Client: The target is an ABM domain-containing protein from Gammaproteobacteria: MNQTNTVFEILKWKSKSEVSDEQMISAVNVMVADLTTLQGFLNQTLYKDSNGFWVDVYYWETEQNAHDSNGAMADKASFKDLMGLTRA

The starting binder is a nanobody: QVQLQESGGGLVQPGGSLRLSCIASGRIDDLFTIGWFRQVPGKERTFVSGIYLFTDSLYYVNSVKGRFTISRDRAKNTVYLQMNSLKPEDTAVYYCAARKVNEDDYYWGQGTQVTVSS

Backbone model:
Amino acid sequence: MNQTNTVFEILKWKSKSEVSDEQMISAVNVMVADLTTLQGFLNQTLYKDSNGFWVDVYYWETEQNAHDSNGAMADKASFKDLMGLTRA
Amino acid sequence: QVQLQESGGGLVQPGGSLRLSCIASGRIDDLFTIGWFRQVPGKERTFVSGIYLFTDSLYYVNSVKGRFTISRDRAKNTVYLQMNSLKPEDTAVYYCAARKVNEDDYYWGQGTQVTVSS
Repeated sequence: MNQTNTVFEILKWKSKSEVSDEQMISAVNVMVADLTTLQGFLNQTLYKDSNGFWVDVYYWETEQNAHDSNGAMADKASFKDLMGLTRA
Repeated sequence: QVQLQESGGGLVQPGGSLRLSCIASGRIDDLFTIGWFRQVPGKERTFVSGIYLFTDSLYYVNSVKGRFTISRDRAKNTVYLQMNSLKPEDTAVYYCAARKVNEDDYYWGQGTQVTVSS
């Protein structure tokens, strides 16, 4: 695999005010479990930046894998539950 | 029925910066992704960066990590690619590309030349 063709994806959000860090981490971990079943998923890193934004970074073997994940995750409970904890 | 218009290409020395712009027009209310590919003569177009418009997820090929930043202005239907620390291997024609929900094919702009040379 040519490592220069691997793709990384960055998602950044703030949680709703009532959501604890533990709740957010738990919801992300549930979603990551679903992501690990998808073709081309390599790795994930979650952190909270100094401004209070959650930053989640996903690594994929190809752009097509990353693209396809959007459709595959759209109706998953793990994705919907996570979206429910975030500010619009 | 999607029109993509790139601008911002040019000639810069190594280490320099450029900002590319892509204005989307036409039937764009159901665009799913928009971003950038690049092409060196004799080779296929390769992915550079993109935005998933539903969640604003940002995508980058690993070779531009830390150097390129994609962003958008929703009010202007414009996507930007800020290219810093440019290297000779970044020399290519950069194409804006967009994809609609449930379509496999990209809509393409005309391309803008980026040349990094001393």

Where do they meet?

Consultant: Numbering each chain sequentially, binder residues 58, 60 and 62 pair backbone to backbone with the target's Ile10, Phe8 and Thr6. The CDR loops also reach helical target residues, including Glu63, His67, Asn70 and Phe79. All structures and binding effects here come from computation, with nothing measured.

Client: The binder's Tyr59, in CDR2, lies against the target's Val7, Glu9 and Ala66 and hydrogen-bonds to Glu9 and Asn70. Does Y59R strengthen binding?

Consultant: Yes, predicted binding strengthens. Arg59 rests on Glu9 and forms a salt bridge with Glu63, so positive charge probably suits this acidic patch. This mutant becomes the current lead.

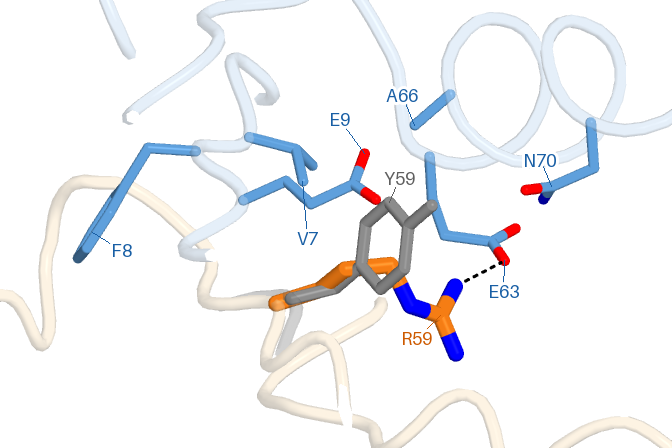
Y59R near the target's Glu9, Glu63 and Asn70, with the old side chain gray, the new one orange and target residues blue. Only one of the repeated predictions is pictured each time, with dashes for its possible hydrogen bonds; only those that persist from model to model count as bonds in the text.

Client: Thr55, also in CDR2, only grazes the target's Leu11. Is T55I harmful or helpful?

Consultant: Helpful, the predictions say. Ile55 settles against Leu11, as does the binder's Ser57, and covering that greasy side chain likely explains the gain. The current lead now carries Y59R+T55I.

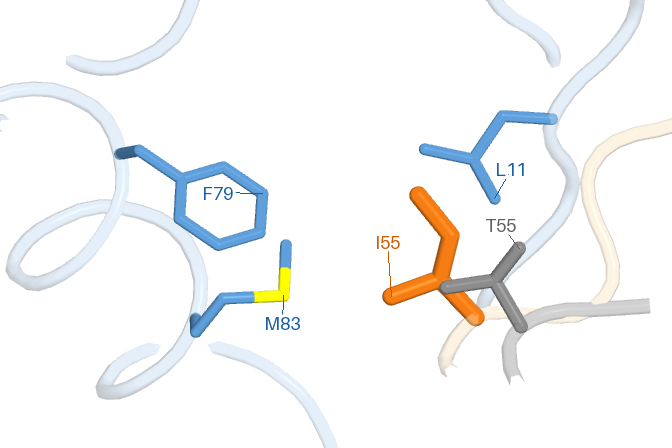
T55I with the target's Leu11, Phe79 and Met83.

Client: Leu58 in CDR2 makes a backbone hydrogen bond with the target's Ile10. Tighter or looser after L58M?

Consultant: Much looser, as modelled. Met58 keeps that bond and adds packing on Ile10, so the contacts don't explain the drop.

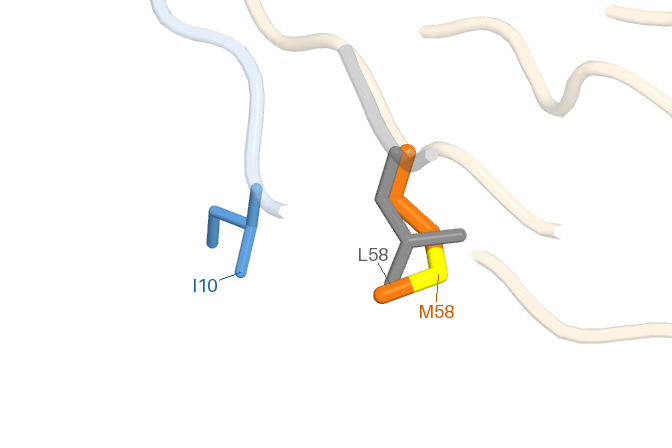
L58M beside the target's Ile10.

Client: Thr33 in CDR1 brushes the target's His67 and Asn70. Does T33A improve binding, or is it a liability?

Consultant: It's a large predicted liability. Ala33 has no lasting target contact. Threonine touches so lightly that its real job may be supporting the binder's loops.

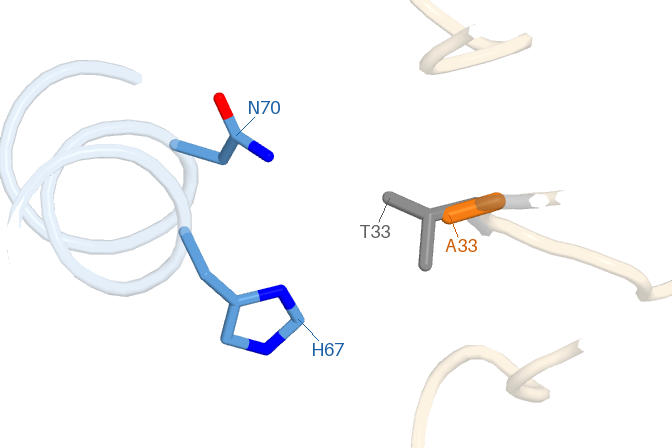
T33A with the target's His67 and Asn70.

Client: In the current lead, Arg59 salt-bridges to the target's Glu9, packs against Glu9 and Ala66, and hydrogen-bonds to Asn70 and Ala66's backbone. Is R59N tolerated?

Consultant: No, predicted affinity falls sharply, and the mutant cannot be placed reliably on the target. Short, neutral asparagine presumably cannot span that network.

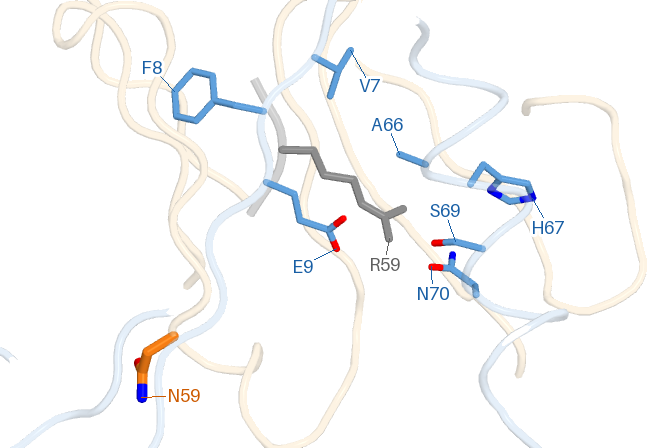
R59N laid onto the earlier design's pose, near the target's Glu9, Ala66 and Asn70.

Client: Asp56 in CDR2 skims the target's Ile10 and Leu11. Does D56Y strengthen the hold?

Consultant: No, computed binding weakens. Tyr56 merely grazes Ile10, so the ring apparently finds nothing to pack into.

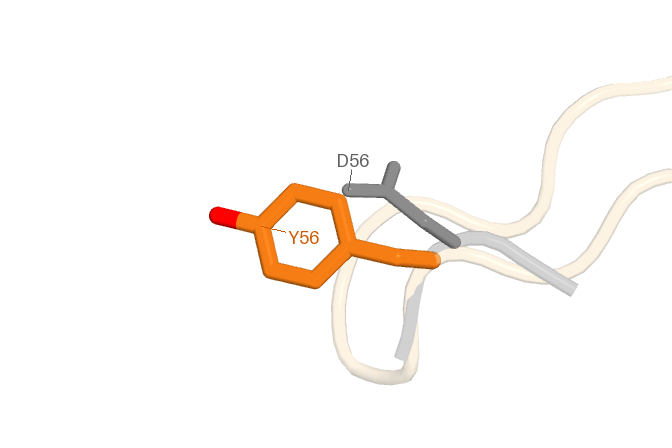
D56Y, with no target residue close enough to draw.

Client: Is D56M, at that same lightly touching position, harmful or helpful?

Consultant: It's predicted to be very harmful. Met56 also only skims Ile10. Aspartate may help shape the CDR2 turn in a way neither larger side chain can.

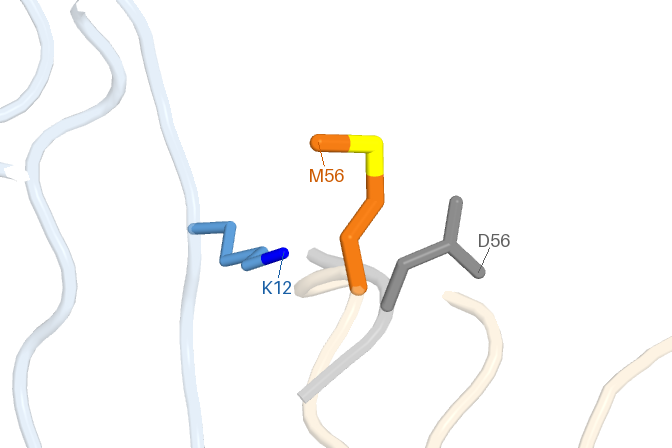
D56M near the target's Lys12.

Client: Back to Leu58 and its backbone bond to the target's Ile10. Tighter or looser after L58H?

Consultant: Neither, really, in the prediction. His58 keeps the bond and adds nothing, which suggests the position need not be strictly hydrophobic. The current lead keeps leucine.

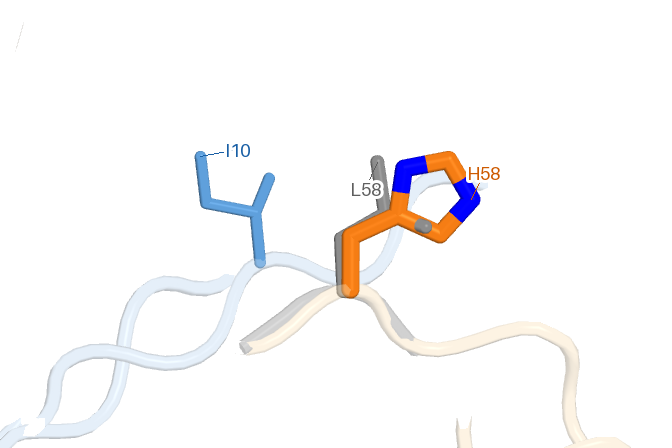
L58H beside the target's Ile10.

Client: Does L58W, on that same paired backbone, improve binding, or is it a liability?

Consultant: A liability, as computed. Trp58 keeps the bond and leans on the target's Ile10 and Lys12, but the binder's Ile55 leaves Leu11 and Ser57 leaves Glu9. The bulk may shift CDR2, costing more than it gains.

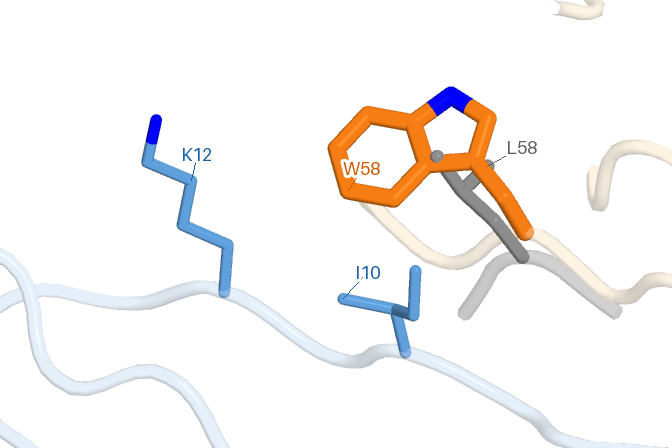
L58W with the target's Ile10 and Lys12.

Client: Is L58I tolerated there without loss of affinity?

Consultant: No, much of the predicted affinity is lost. The backbone bond survives, but Ile55 again loses the target's Leu11. Branching next to the backbone might reposition the loop.

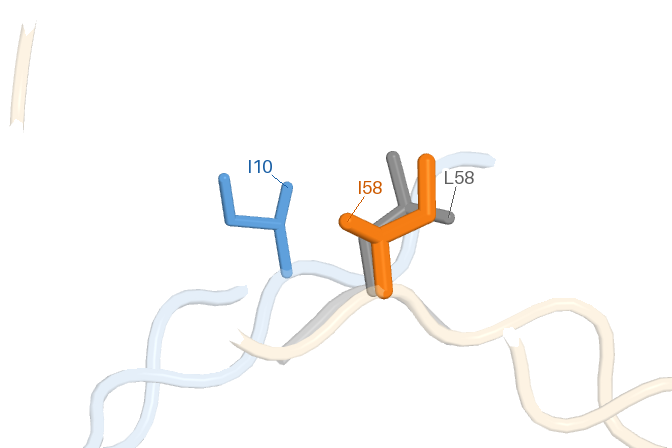
L58I beside the target's Ile10.

Client: Returning to Thr33, lightly touching the target's His67 and Asn70, does T33L strengthen binding?

Consultant: No, modelled binding gets far weaker. Leu33 just brushes the target's Glu63, and Ile55 slips off Leu11. With both smaller and larger replacements costly, threonine's size or hydroxyl probably matters.

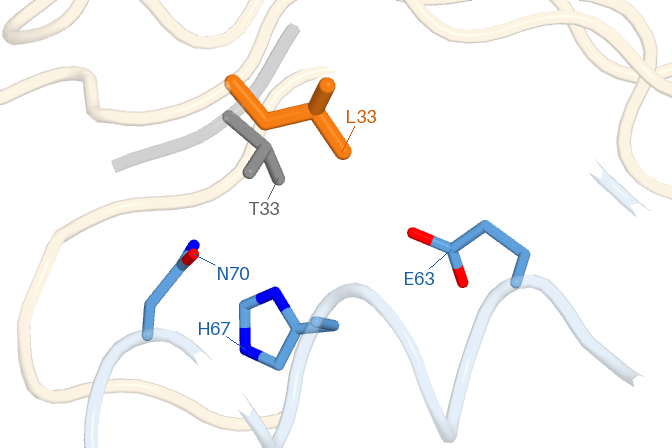
T33L with the target's Glu63, His67 and Asn70.

Client: Arg99 in CDR3 lies against the target's His67 and hydrogen-bonds to it. Is R99S harmful or helpful?

Consultant: Neither; it's predicted to be roughly neutral. Ser99 hardly reaches His67, so that contact seems to contribute little. Arginine stays in the current lead.

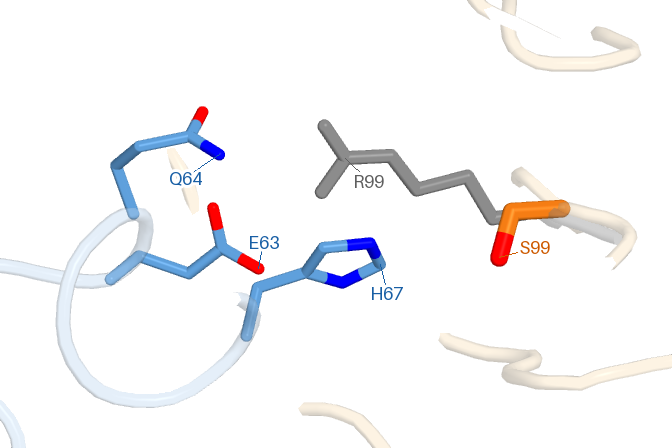
R99S with the target's Glu63, Gln64 and His67.

Client: Tyr52 in CDR2 rests on the target's Asn70. Tighter or looser after Y52R?

Consultant: Looser, by prediction. Arg52 gains a salt bridge to Glu9 and a hydrogen bond to Asn70, but Ile55 loses Leu11. Arg59 already pairs with Glu9, so another charge may not repay losing the ring.

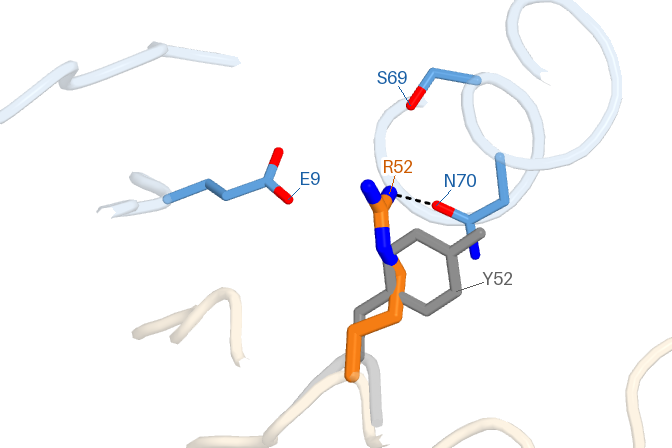
Y52R with the target's Glu9, Ser69 and Asn70.

Client: L58G removes the side chain from the residue paired with the target's Ile10. Improvement or liability?

Consultant: A severe liability in the model. The backbone bond persists, but Ser57 loses the target's Glu9 and Arg59 loses its salt bridge there. Across these swaps, side-chain shape at 58 seems to influence how CDR2 sits, though histidine's tolerance and methionine's cost remain unexplained.

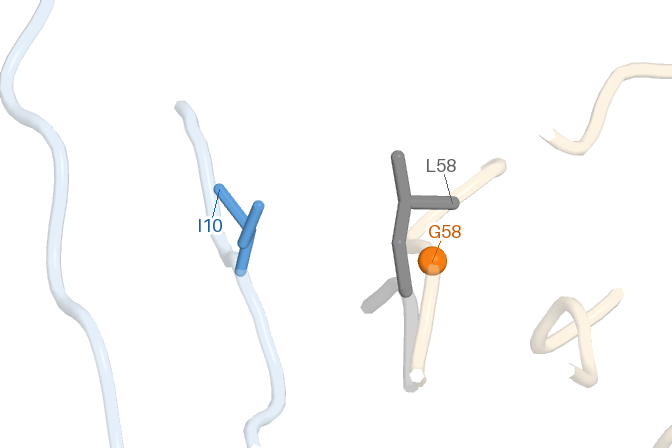
L58G beside the target's Ile10.

Client: Phe32 in CDR1 packs against the target's Asn70. Is F32N tolerated?

Consultant: Yes, and predicted affinity even improves. Asn32 hydrogen-bonds to Asn70, whose polar amide likely prefers this partner to a greasy ring. F32N joins Y59R+T55I in the current lead.

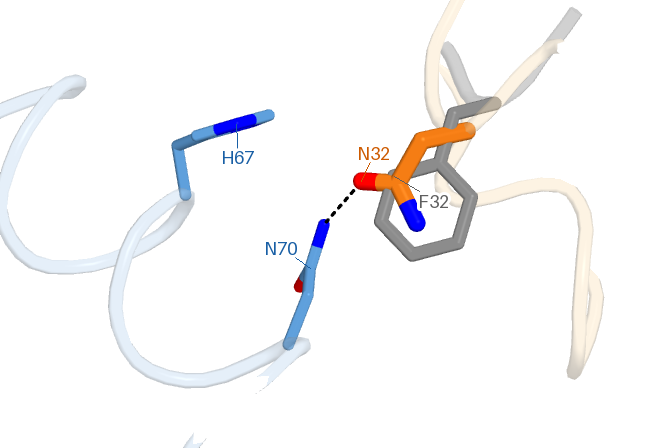
F32N with the target's His67 and Asn70.

Client: Arg59 still links the target's Glu9, Ala66 and Asn70. Does R59G strengthen binding?

Consultant: No, binding is expected to be far weaker, and no trustworthy pose emerges. As with asparagine, losing both reach and charge probably removes a central anchor.

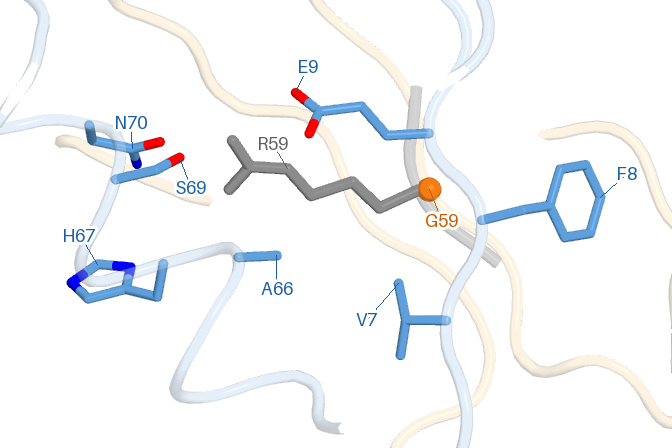
R59G laid onto the earlier design's pose, near the target's Glu9, Ala66 and Asn70.

Client: Tyr52 now both rests on the target's Asn70 and hydrogen-bonds to its backbone. Is Y52D harmful or helpful?

Consultant: Harmful, as predicted. Asp52 hydrogen-bonds to Asn70, and the binder's Arg59 and Arg99 gain salt bridges to Glu63. But Asn32 loses Asn70, Phe54 loses Phe79, and Ile55 loses Leu11. Since arginine here also dislodges Ile55, the ring may brace CDR2.

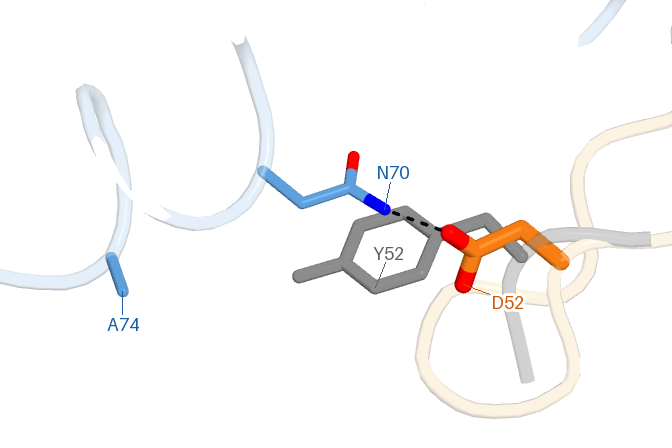
Y52D with the target's Asn70 and Ala74.

Client: Which design comes out best overall?

Consultant: Y59R+T55I+F32N, predicted to bind far better than the start, with a confidently modelled interface: QVQLQESGGGLVQPGGSLRLSCIASGRIDDLNTIGWFRQVPGKERTFVSGIYLFIDSLRYVNSVKGRFTISRDRAKNTVYLQMNSLKPEDTAVYYCAARKVNEDDYYWGQGTQVTVSS

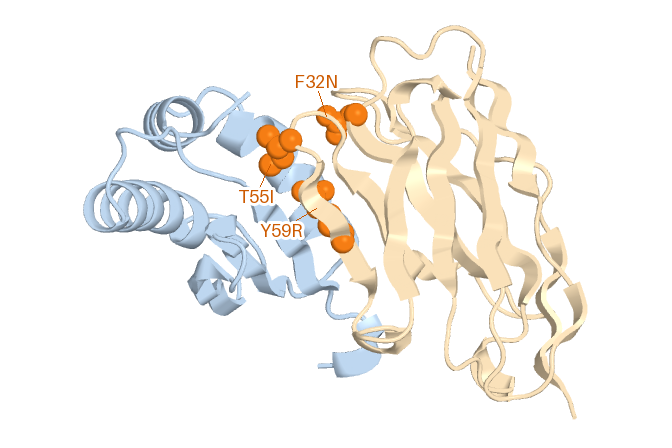
The final complex, target pale blue and binder pale orange, with side chains that differ from the start as orange spheres.

Client: So what does this target want from a binder?

Consultant: The predictions favor backbone pairing along the target's Thr6, Phe8 and Ile10, anchored by a long, positive side chain at binder position 59 that reaches Glu9, Ala66 and Asn70. They favor hydrophobic residues on the nonpolar patch, with Phe54 on the target's Phe79 and Ile55 on Leu11, Phe79 and Met83. The target's Asn70 suits a small polar partner at 32 and tyrosine at 52.

Keep the binder's Thr33 and Asp56 despite their faint contacts, and leucine or histidine at 58; position 99 accepts serine. Avoid short side chains at 59, charges at 52 and bulky hydrophobics at 56. Extra contacts alone do not assure better predicted binding, especially when CDR2 gives up Leu11 or Glu9 to make them.